Engineer: The target is a PRC-barrel domain-containing protein from Clostridium.

Target sequence: MNTFIKFGNTKHIKLVEMDDFMYRSKDFLLMEVLNIQGKRMGFINDILINFNRGYIEGFGVCCSNLLNKNMSILKEDIISFNDNMIVKKSVKEEKLRFFKLKGMEVIDRYGDNMGIVEDIIFDDNSFEIYGLILSRGLINNFINGKKVLLIRQLLLGDRDILYYGDESKIKFKTMPHHITGINK

Starting minibinder: MIKRYKKLISFYEEMIAKLEAKGDNMSKDDKRNLKLAKKGLKEARKSLKKLEEEDAAASGSSN

Modelled complex:
Amino acid sequence: MNTFIKFGNTKHIKLVEMDDFMYRSKDFLLMEVLNIQGKRMGFINDILINFNRGYIEGFGVCCSNLLNKNMSILKEDIISFNDNMIVKKSVKEEKLRFFKLKGMEVIDRYGDNMGIVEDIIFDDNSFEIYGLILSRGLINNFINGKKVLLIRQLLLGDRDILYYGDESKIKFKTMPHHITGINK
Amino acid sequence: MIKRYKKLISFYEEMIAKLEAKGDNMSKDDKRNLKLAKKGLKEARKSLKKLEEEDAAASGSSN
Repeated sequence: MNTFIKFGNTKHIKLVEMDDFMYRSKDFLLMEVLNIQGKRMGFINDILINFNRGYIEGFGVCCSNLLNKNMSILKEDIISFNDNMIVKKSVKEEKLRFFKLKGMEVIDRYGDNMGIVEDIIFDDNSFEIYGLILSRGLINNFINGKKVLLIRQLLLGDRDILYYGDESKIKFKTMPHHITGINK
Repeated sequence: MIKRYKKLISFYEEMIAKLEAKGDNMSKDDKRNLKLAKKGLKEARKSLKKLEEEDAAASGSSN
């Protein structure tokens, strides 16, 4: 998912650098999960997060067995992932699920609606959360790109999220629309 | 504008109430969030009051 092109423009450097080393929920959803014996355990159906500390705790897995329980894969139990995720074990531990946040409205410190949570973006090595990707509708997303709000500037409420940062900290992501100023 | 600030105030009030209900069980993260929410609430209330005064002056009070 490294489709962004790096060019020598400060506006574009910000966008390209962020995307080159980051994951989103769509990079993991529906990935098959196998144990170390190669037995299929299920597939990833959610991302488990620690919102206050700003990191991914693991993944929710939809088990293929009859129990139909929501199981969790904790980060320390992941051996590897590529096409499939290989894990030591799964657990019943309950963690905050990203899909609970998806679709939440985000408001700023002036009460203005900034958009709806669409996805989460996190570092591909440390699994530290960079931020949340917002959507404001098809036309706005197409013309202006999607806002990316830094995790450390967000407060999670029961039904809404507050962005308390200033406008200078708002980032923008323009996939698949890479560029507005390549000529540098 | 006034409606937007009332929504923001409601957000802060709900968060503060939930955090304060934890009492001595508040984590370090909870205390940080509480401090941020209280500061934000104070600023939002100040902004709302100013807007209500400007609205009353511009359009006349309807009672």

Analyst: All structures and binding effects here are predicted by computation, with no experimental measurements behind them.

Engineer: The first trial changes the binder's Lys7 to Ala, in helix 1. What happens?

Analyst: Computed binding goes down sharply. Lys7 forms a salt bridge with Glu105, on a target strand, while alanine keeps no lasting contact. Its methyl group has neither the reach nor the charge to pair with glutamate, which probably explains the loss. The starting design remains the incumbent.

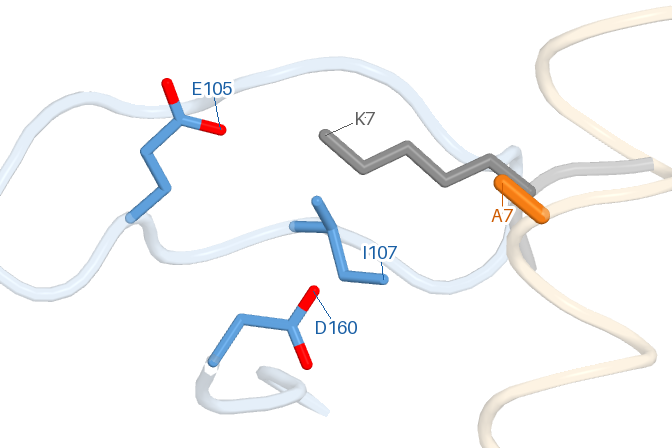
Lys7 to Ala near the target's Glu105, Ile107 and Asp160, with the old side chain gray, the new one orange and target residues blue. Dashes in these pictures mark polar contacts in a single prediction; the text follows the consensus of the predictions, so the two can differ.

Engineer: What about Tyr5 to Val together with Tyr12 to Met, both in the binder's first helix?

Analyst: The pair underperforms badly in silico and is dropped. In the incumbent, Tyr5 rests against the target's Tyr110, and Tyr12 against its Leu162. The variant cannot be placed reliably on the target, so there are no new contacts to read. Removing both broad rings may cost too much packing, but this trial cannot divide the blame.

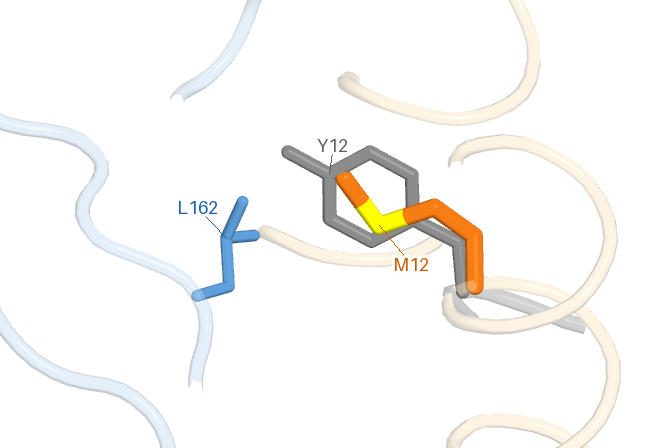
Tyr12 to Met beside the target's Leu162.

Engineer: Suppose Tyr5 to Val is paired instead with Asn33 to Gln, in helix 2.

Analyst: That variant is inferior by the score, so the incumbent stays. Valine only grazes the target's Tyr110, where tyrosine sat firmly. Gln33 preserves what asparagine had, a hydrogen bond to the target's Asn52 and packing against its Leu155. The lost ring is the likelier cause, though the two edits arrive together.

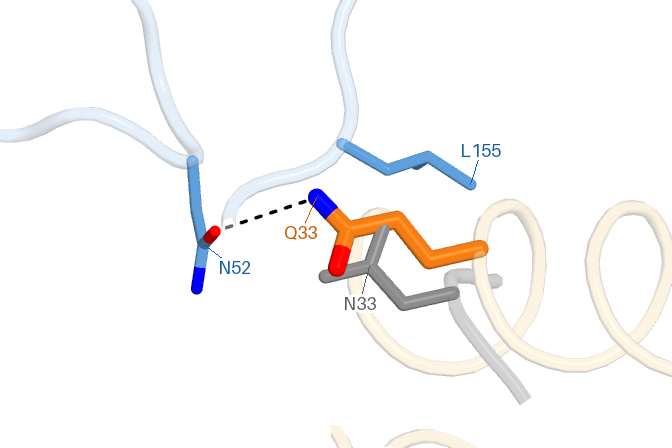
Asn33 to Gln with the target's Asn52 and Leu155.

Engineer: How does the binder fare with Met15 to Gln, in helix 1?

Analyst: The modelled interface deteriorates. Methionine lies against the target's Leu155, whereas glutamine merely brushes the stretch from Leu155 to Asp158. Other contacts disappear too: the binder's Phe11 leaves Ile161, its Glu14 loses a salt bridge to Arg159, and its Asp29 stops packing against Arg53. A polar amide seems a poor partner for leucine, and the edit is discarded.

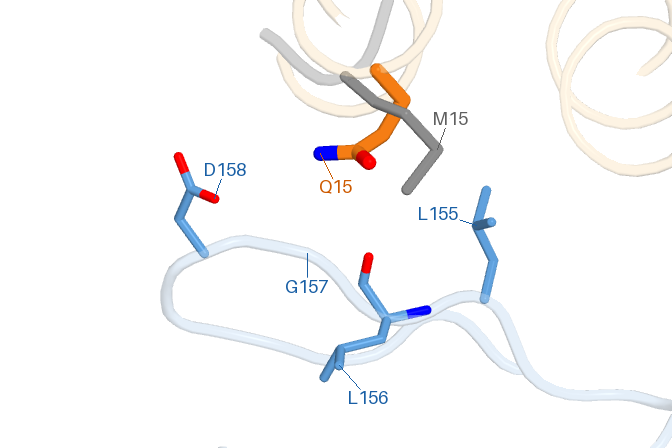
Met15 to Gln alongside the target's Leu155, Leu156, Gly157 and Asp158.

Engineer: And Arg4 to His, near the binder's N-terminus?

Analyst: It outperforms the starting design in silico and becomes the incumbent. Arginine lies against the target's loop residues Gly111 and Asp112 and forms a salt bridge with the aspartate. Histidine keeps that packing and makes a hydrogen bond to Asp112 instead. A compact ring with less flexibility may suit this loop, and the salt bridge appears dispensable.

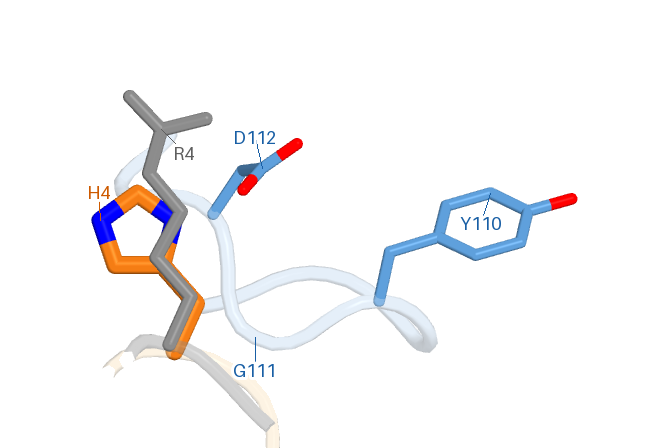
Arg4 to His by the target's Tyr110, Gly111 and Asp112.

Engineer: With His4 in place, what does Met15 to Leu do?

Analyst: Computed binding is essentially unchanged. Leucine sits against the target's Leu155 just as methionine does. Both are hydrophobic and similar in size, which suggests that this contact needs a nonpolar surface and has no special use for sulfur. The incumbent keeps Met15.

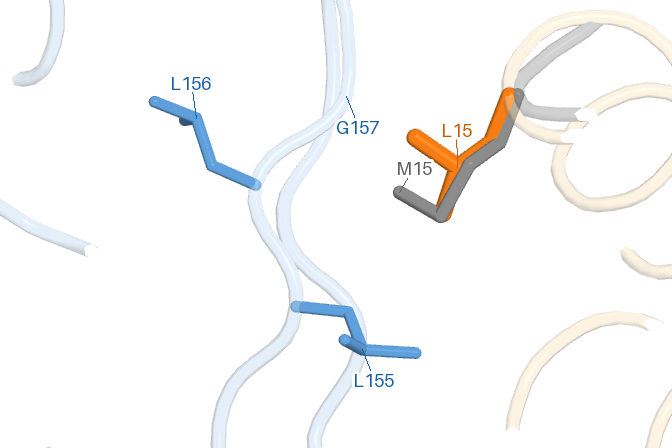
Met15 to Leu near the target's Leu155, Leu156 and Gly157.

Engineer: At the same binder position, what about Met15 to Asn?

Analyst: The variant is far inferior by the score and is set aside. Where methionine covered the target's Leu155, there is now no trustworthy binding arrangement to inspect. Asparagine is polar like glutamine, but shorter and less suited to a helix. Together, these substitutions suggest that position 15 needs hydrophobic bulk.

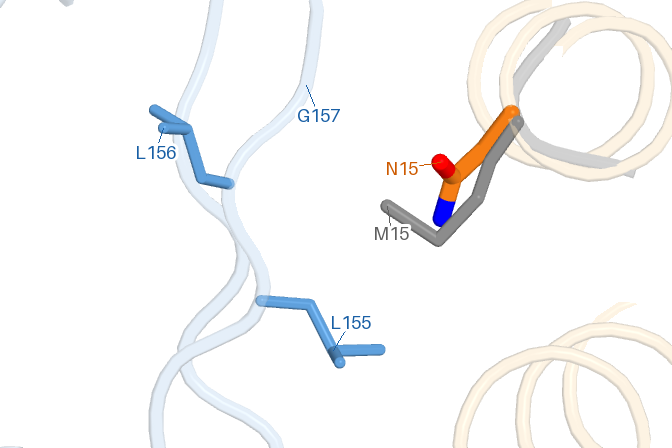
Met15 to Asn, with the variant laid onto the earlier design's pose, near the target's Leu155, Leu156 and Gly157.

Engineer: How do Leu8 to Ala and Met15 to Phe do together in the binder's first helix?

Analyst: The modelled interface improves, and both edits enter the incumbent. Leu8 packed against the target's Arg109, Tyr110 and Gly111, while alanine only skims those residues and Ile107. Phe15 extends methionine's contact with Leu155 to include the target's Leu156. The binder's Tyr5 also gains a hydrogen bond between its backbone and that of Tyr110, although its Asp29 stops packing against Arg53 and its Leu36 leaves Leu155.

The smaller residue might let the helix settle against the loop while the ring covers more hydrophobic surface. Neither edit is tested alone, so the credit belongs to the pair.

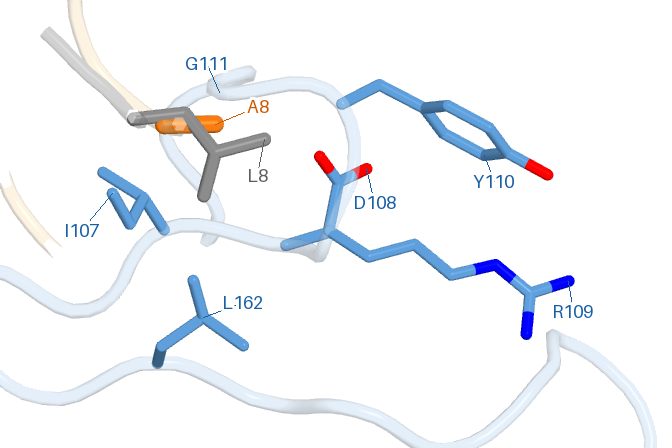
Leu8 to Ala with the target's Ile107 through Gly111 and Leu162.

Engineer: Further along that helix, what follows from Lys18 to Arg?

Analyst: It performs about equally in silico, so Lys18 stays. Either residue forms a salt bridge with the target's Asp158. Arginine adds a hydrogen bond to the backbone of the target's Leu156, without a clear benefit. An extra polar contact can do little when it merely replaces bonds to water, which may be the case here.

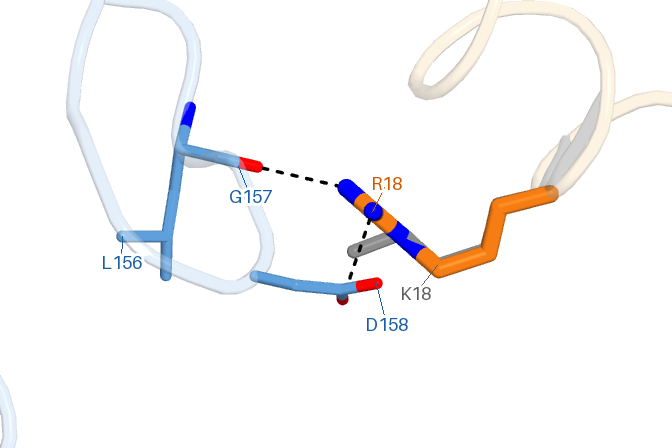
Lys18 to Arg beside the target's Leu156, Gly157 and Asp158.

Engineer: What if the binder takes both Tyr12 to Trp and Phe15 to Tyr?

Analyst: Computed binding goes down, and neither edit is kept. Trp12 retains tyrosine's contact with the target's Leu162 and also reaches Leu155. Tyr15 lies against the target's Leu155 and Leu156, as phenylalanine did. The contacts alone do not explain the decline. Crowding by tryptophan or a hydroxyl in nonpolar surroundings could be responsible, but the pair leaves that open.

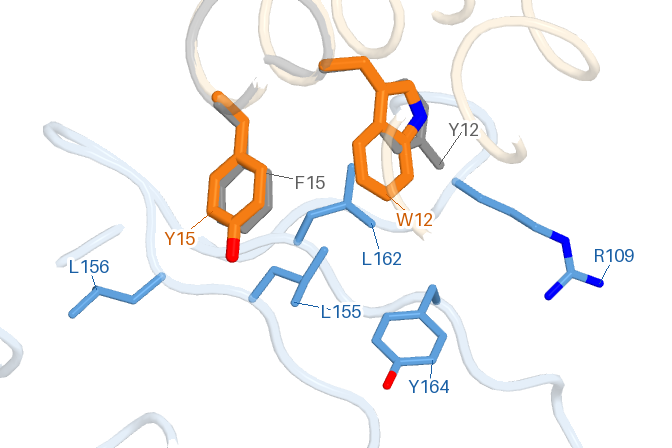
Tyr12 to Trp and Phe15 to Tyr among the target's Arg109, Leu155, Leu156, Leu162 and Tyr164.

Engineer: And Phe11 to Tyr on its own, in the middle of helix 1?

Analyst: The modelled interface deteriorates severely, so Phe11 is retained. Its ring nestles among the target's Leu155, Gly157, Asp160, Ile161 and Leu162. With tyrosine, the prediction gives no dependable placement for the binder. Since the only addition is a hydroxyl, I infer that this site lacks either room for it or a suitable hydrogen-bond partner.

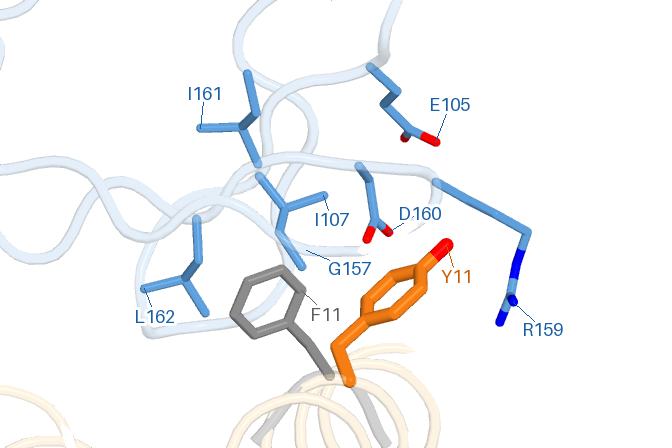
Phe11 to Tyr, with the variant laid onto the earlier design's pose, near the target's Glu105, Ile107, Gly157 and Arg159 through Leu162.

Engineer: This trial combines His4 to Lys in helix 1 with Asp29 to His in helix 2. How does it compare?

Analyst: It underperforms in silico, leaving the incumbent in place. Lys4 still lies against the target's Gly111 and Asp112, trading histidine's hydrogen bond for a salt bridge. His29 keeps aspartate's contact with the target's Asn52 and adds packing against Arg53. The result fits the earlier preference for histidine over a long, charged residue at position 4. However, removing a negative charge near Arg53 could also matter.

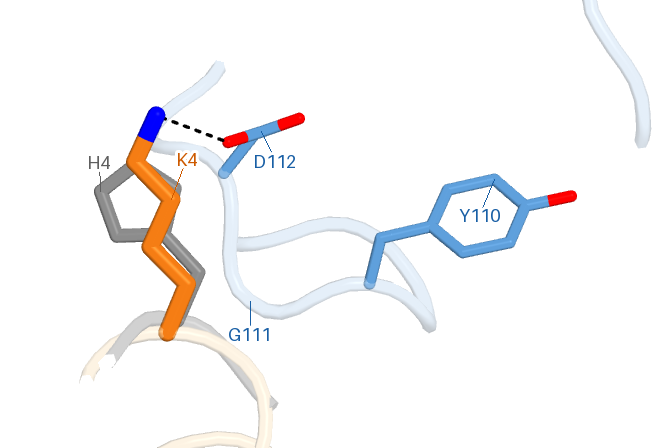
His4 to Lys at the target's Tyr110, Gly111 and Asp112.

Engineer: What does the binder's Asn33 to Gln do by itself?

Analyst: The two designs are about level by the score, and Asn33 stays. In this incumbent, asparagine packs against the target's Leu155. Glutamine does too and adds a hydrogen bond to the target's Asn52, but the binder's Asp29 loses contact with that same residue. These changes may cancel. The result also points toward Tyr5 to Val as the cost in their earlier pairing, although the surrounding binder has changed since then.

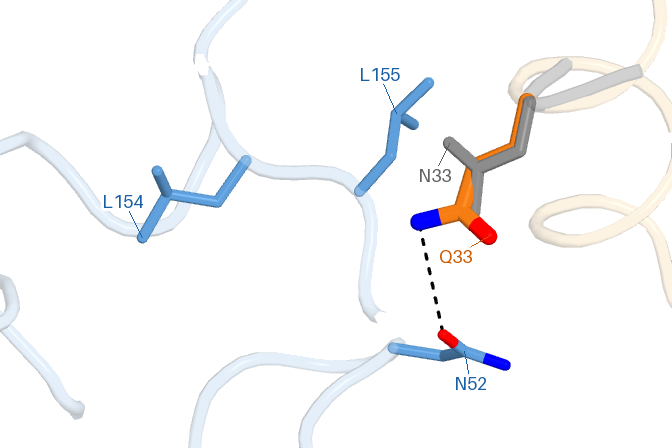
Asn33 to Gln near the target's Asn52, Leu154 and Leu155.

Engineer: What comes of His4 to Ser with Glu43 to Val, one in each binder helix?

Analyst: Computed binding falls steeply, and the pair is rejected. The binder adopts a different pose. Position 4 leaves the target's Gly111 and Asp112, and serine makes a backbone hydrogen bond with Tyr164. Glu43 had no persistent contact, but Val43 lies against the target's Leu155 and Gly157. Losing the histidine contact or creating a competing hydrophobic patch might drive the move, and the effects cannot be separated.

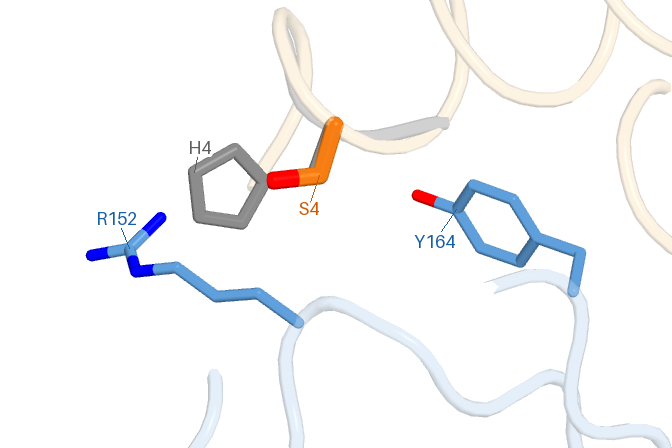
His4 to Ser, with the old binder laid onto the new pose, near the target's Arg152 and Tyr164.

Engineer: How about Asp30 to Gln, in the binder's second helix?

Analyst: It is much inferior by the score and is not carried forward. Asp30 makes only glancing contact with the target's Asn52, yet the glutamine variant has no convincing docked position. So light a contact does not explain so large a loss. The aspartate might support the helix or the local charge balance, but that is speculation.

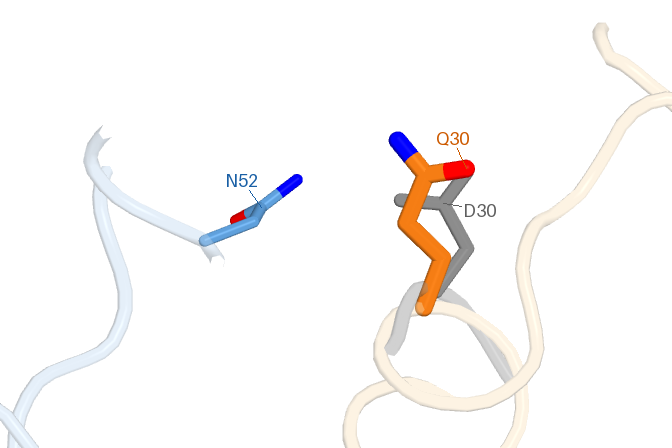
Asp30 to Gln, with the variant laid onto the earlier design's pose, beside the target's Asn52.

Engineer: Back in helix 1, what is the effect of Lys7 to Gln?

Analyst: The variant underperforms by a wide margin in silico, and Lys7 stays. Lysine pairs with the target's Glu105 and rests against its Ile107. With glutamine, the binder sits differently, and position 7 just brushes the target's Arg40. Glutamine offers much of lysine's length without its charge. Taken with alanine, it suggests that the salt bridge helps fix the binder's position.

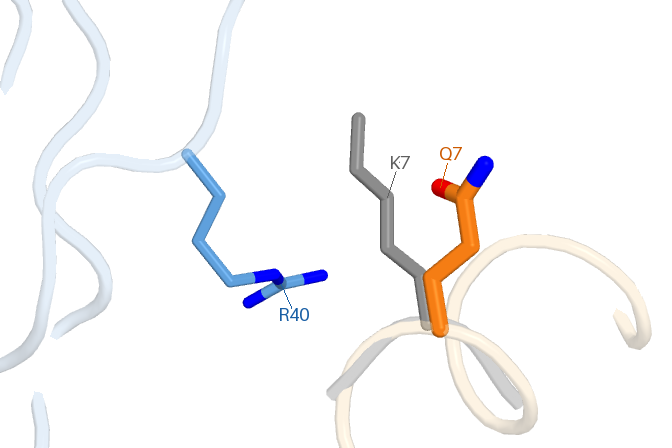
Lys7 to Gln, with the old binder laid onto the new pose, near the target's Arg40.

Engineer: And Leu36 to Ile, in the binder's second helix?

Analyst: Computed binding goes up, making this the incumbent. Leu36 packs against the target's Tyr164, while isoleucine keeps that contact and also reaches Leu155. The residues have the same size but branch at different points. That shape may let isoleucine recover the Leu155 contact lost when Ala8 and Phe15 came in.

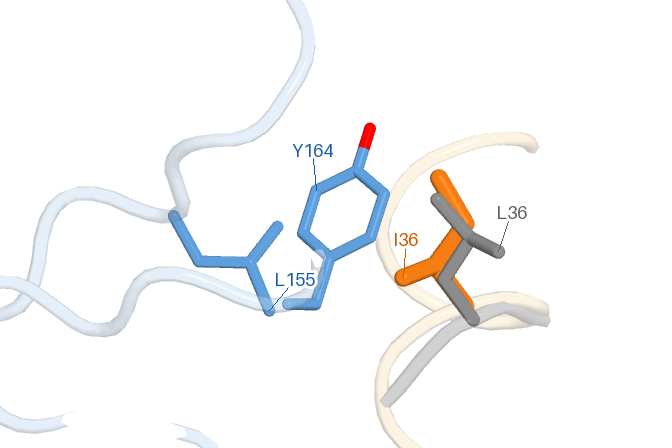
Leu36 to Ile with the target's Leu155 and Tyr164.

Engineer: Which design is best overall?

Analyst: The one carrying Arg4 to His, Leu8 to Ala, Met15 to Phe and Leu36 to Ile. It far outperforms the start in silico, and its interface is predicted with confidence.

Final minibinder: MIKHYKKAISFYEEFIAKLEAKGDNMSKDDKRNLKIAKKGLKEARKSLKKLEEEDAAASGSSN

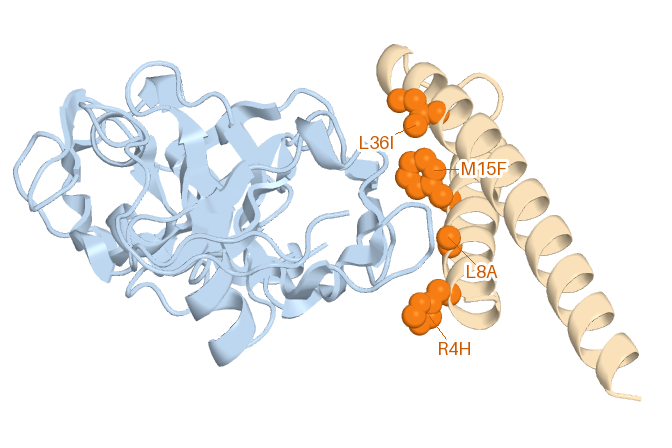
The whole final complex, with the target pale blue, the binder pale orange and side chains that differ from the start as orange spheres.

Engineer: What does this target want from a binder?

Analyst: The predictions favor hydrophobic packing around the target's Leu155 and Leu162, supplied by the binder's Phe11, Tyr12, Phe15 and Ile36. Position 15 also accommodates methionine or leucine, and phenylalanine is favored as a pair with the small Ala8. Near the target's Tyr110 to Asp112 loop, the preferred binder residues are His4 and, less certainly, Tyr5.

Around that core, the binder needs a positive charge at position 7 for the target's Glu105. The modelled interface also pairs the binder's Glu14 with Arg159, Lys18 with Asp158 and Asp29 with Arg53, while its Asn33 hydrogen-bonds to Asn52. Arginine serves about as well at 18, as does glutamine at 33.

The predictions argue against a neutral residue at 7, a hydroxyl on the ring at 11, a polar amide at 15 and glutamine in place of Asp30. They also disfavor the combinations that remove Tyr5 or His4, even where new contacts appear.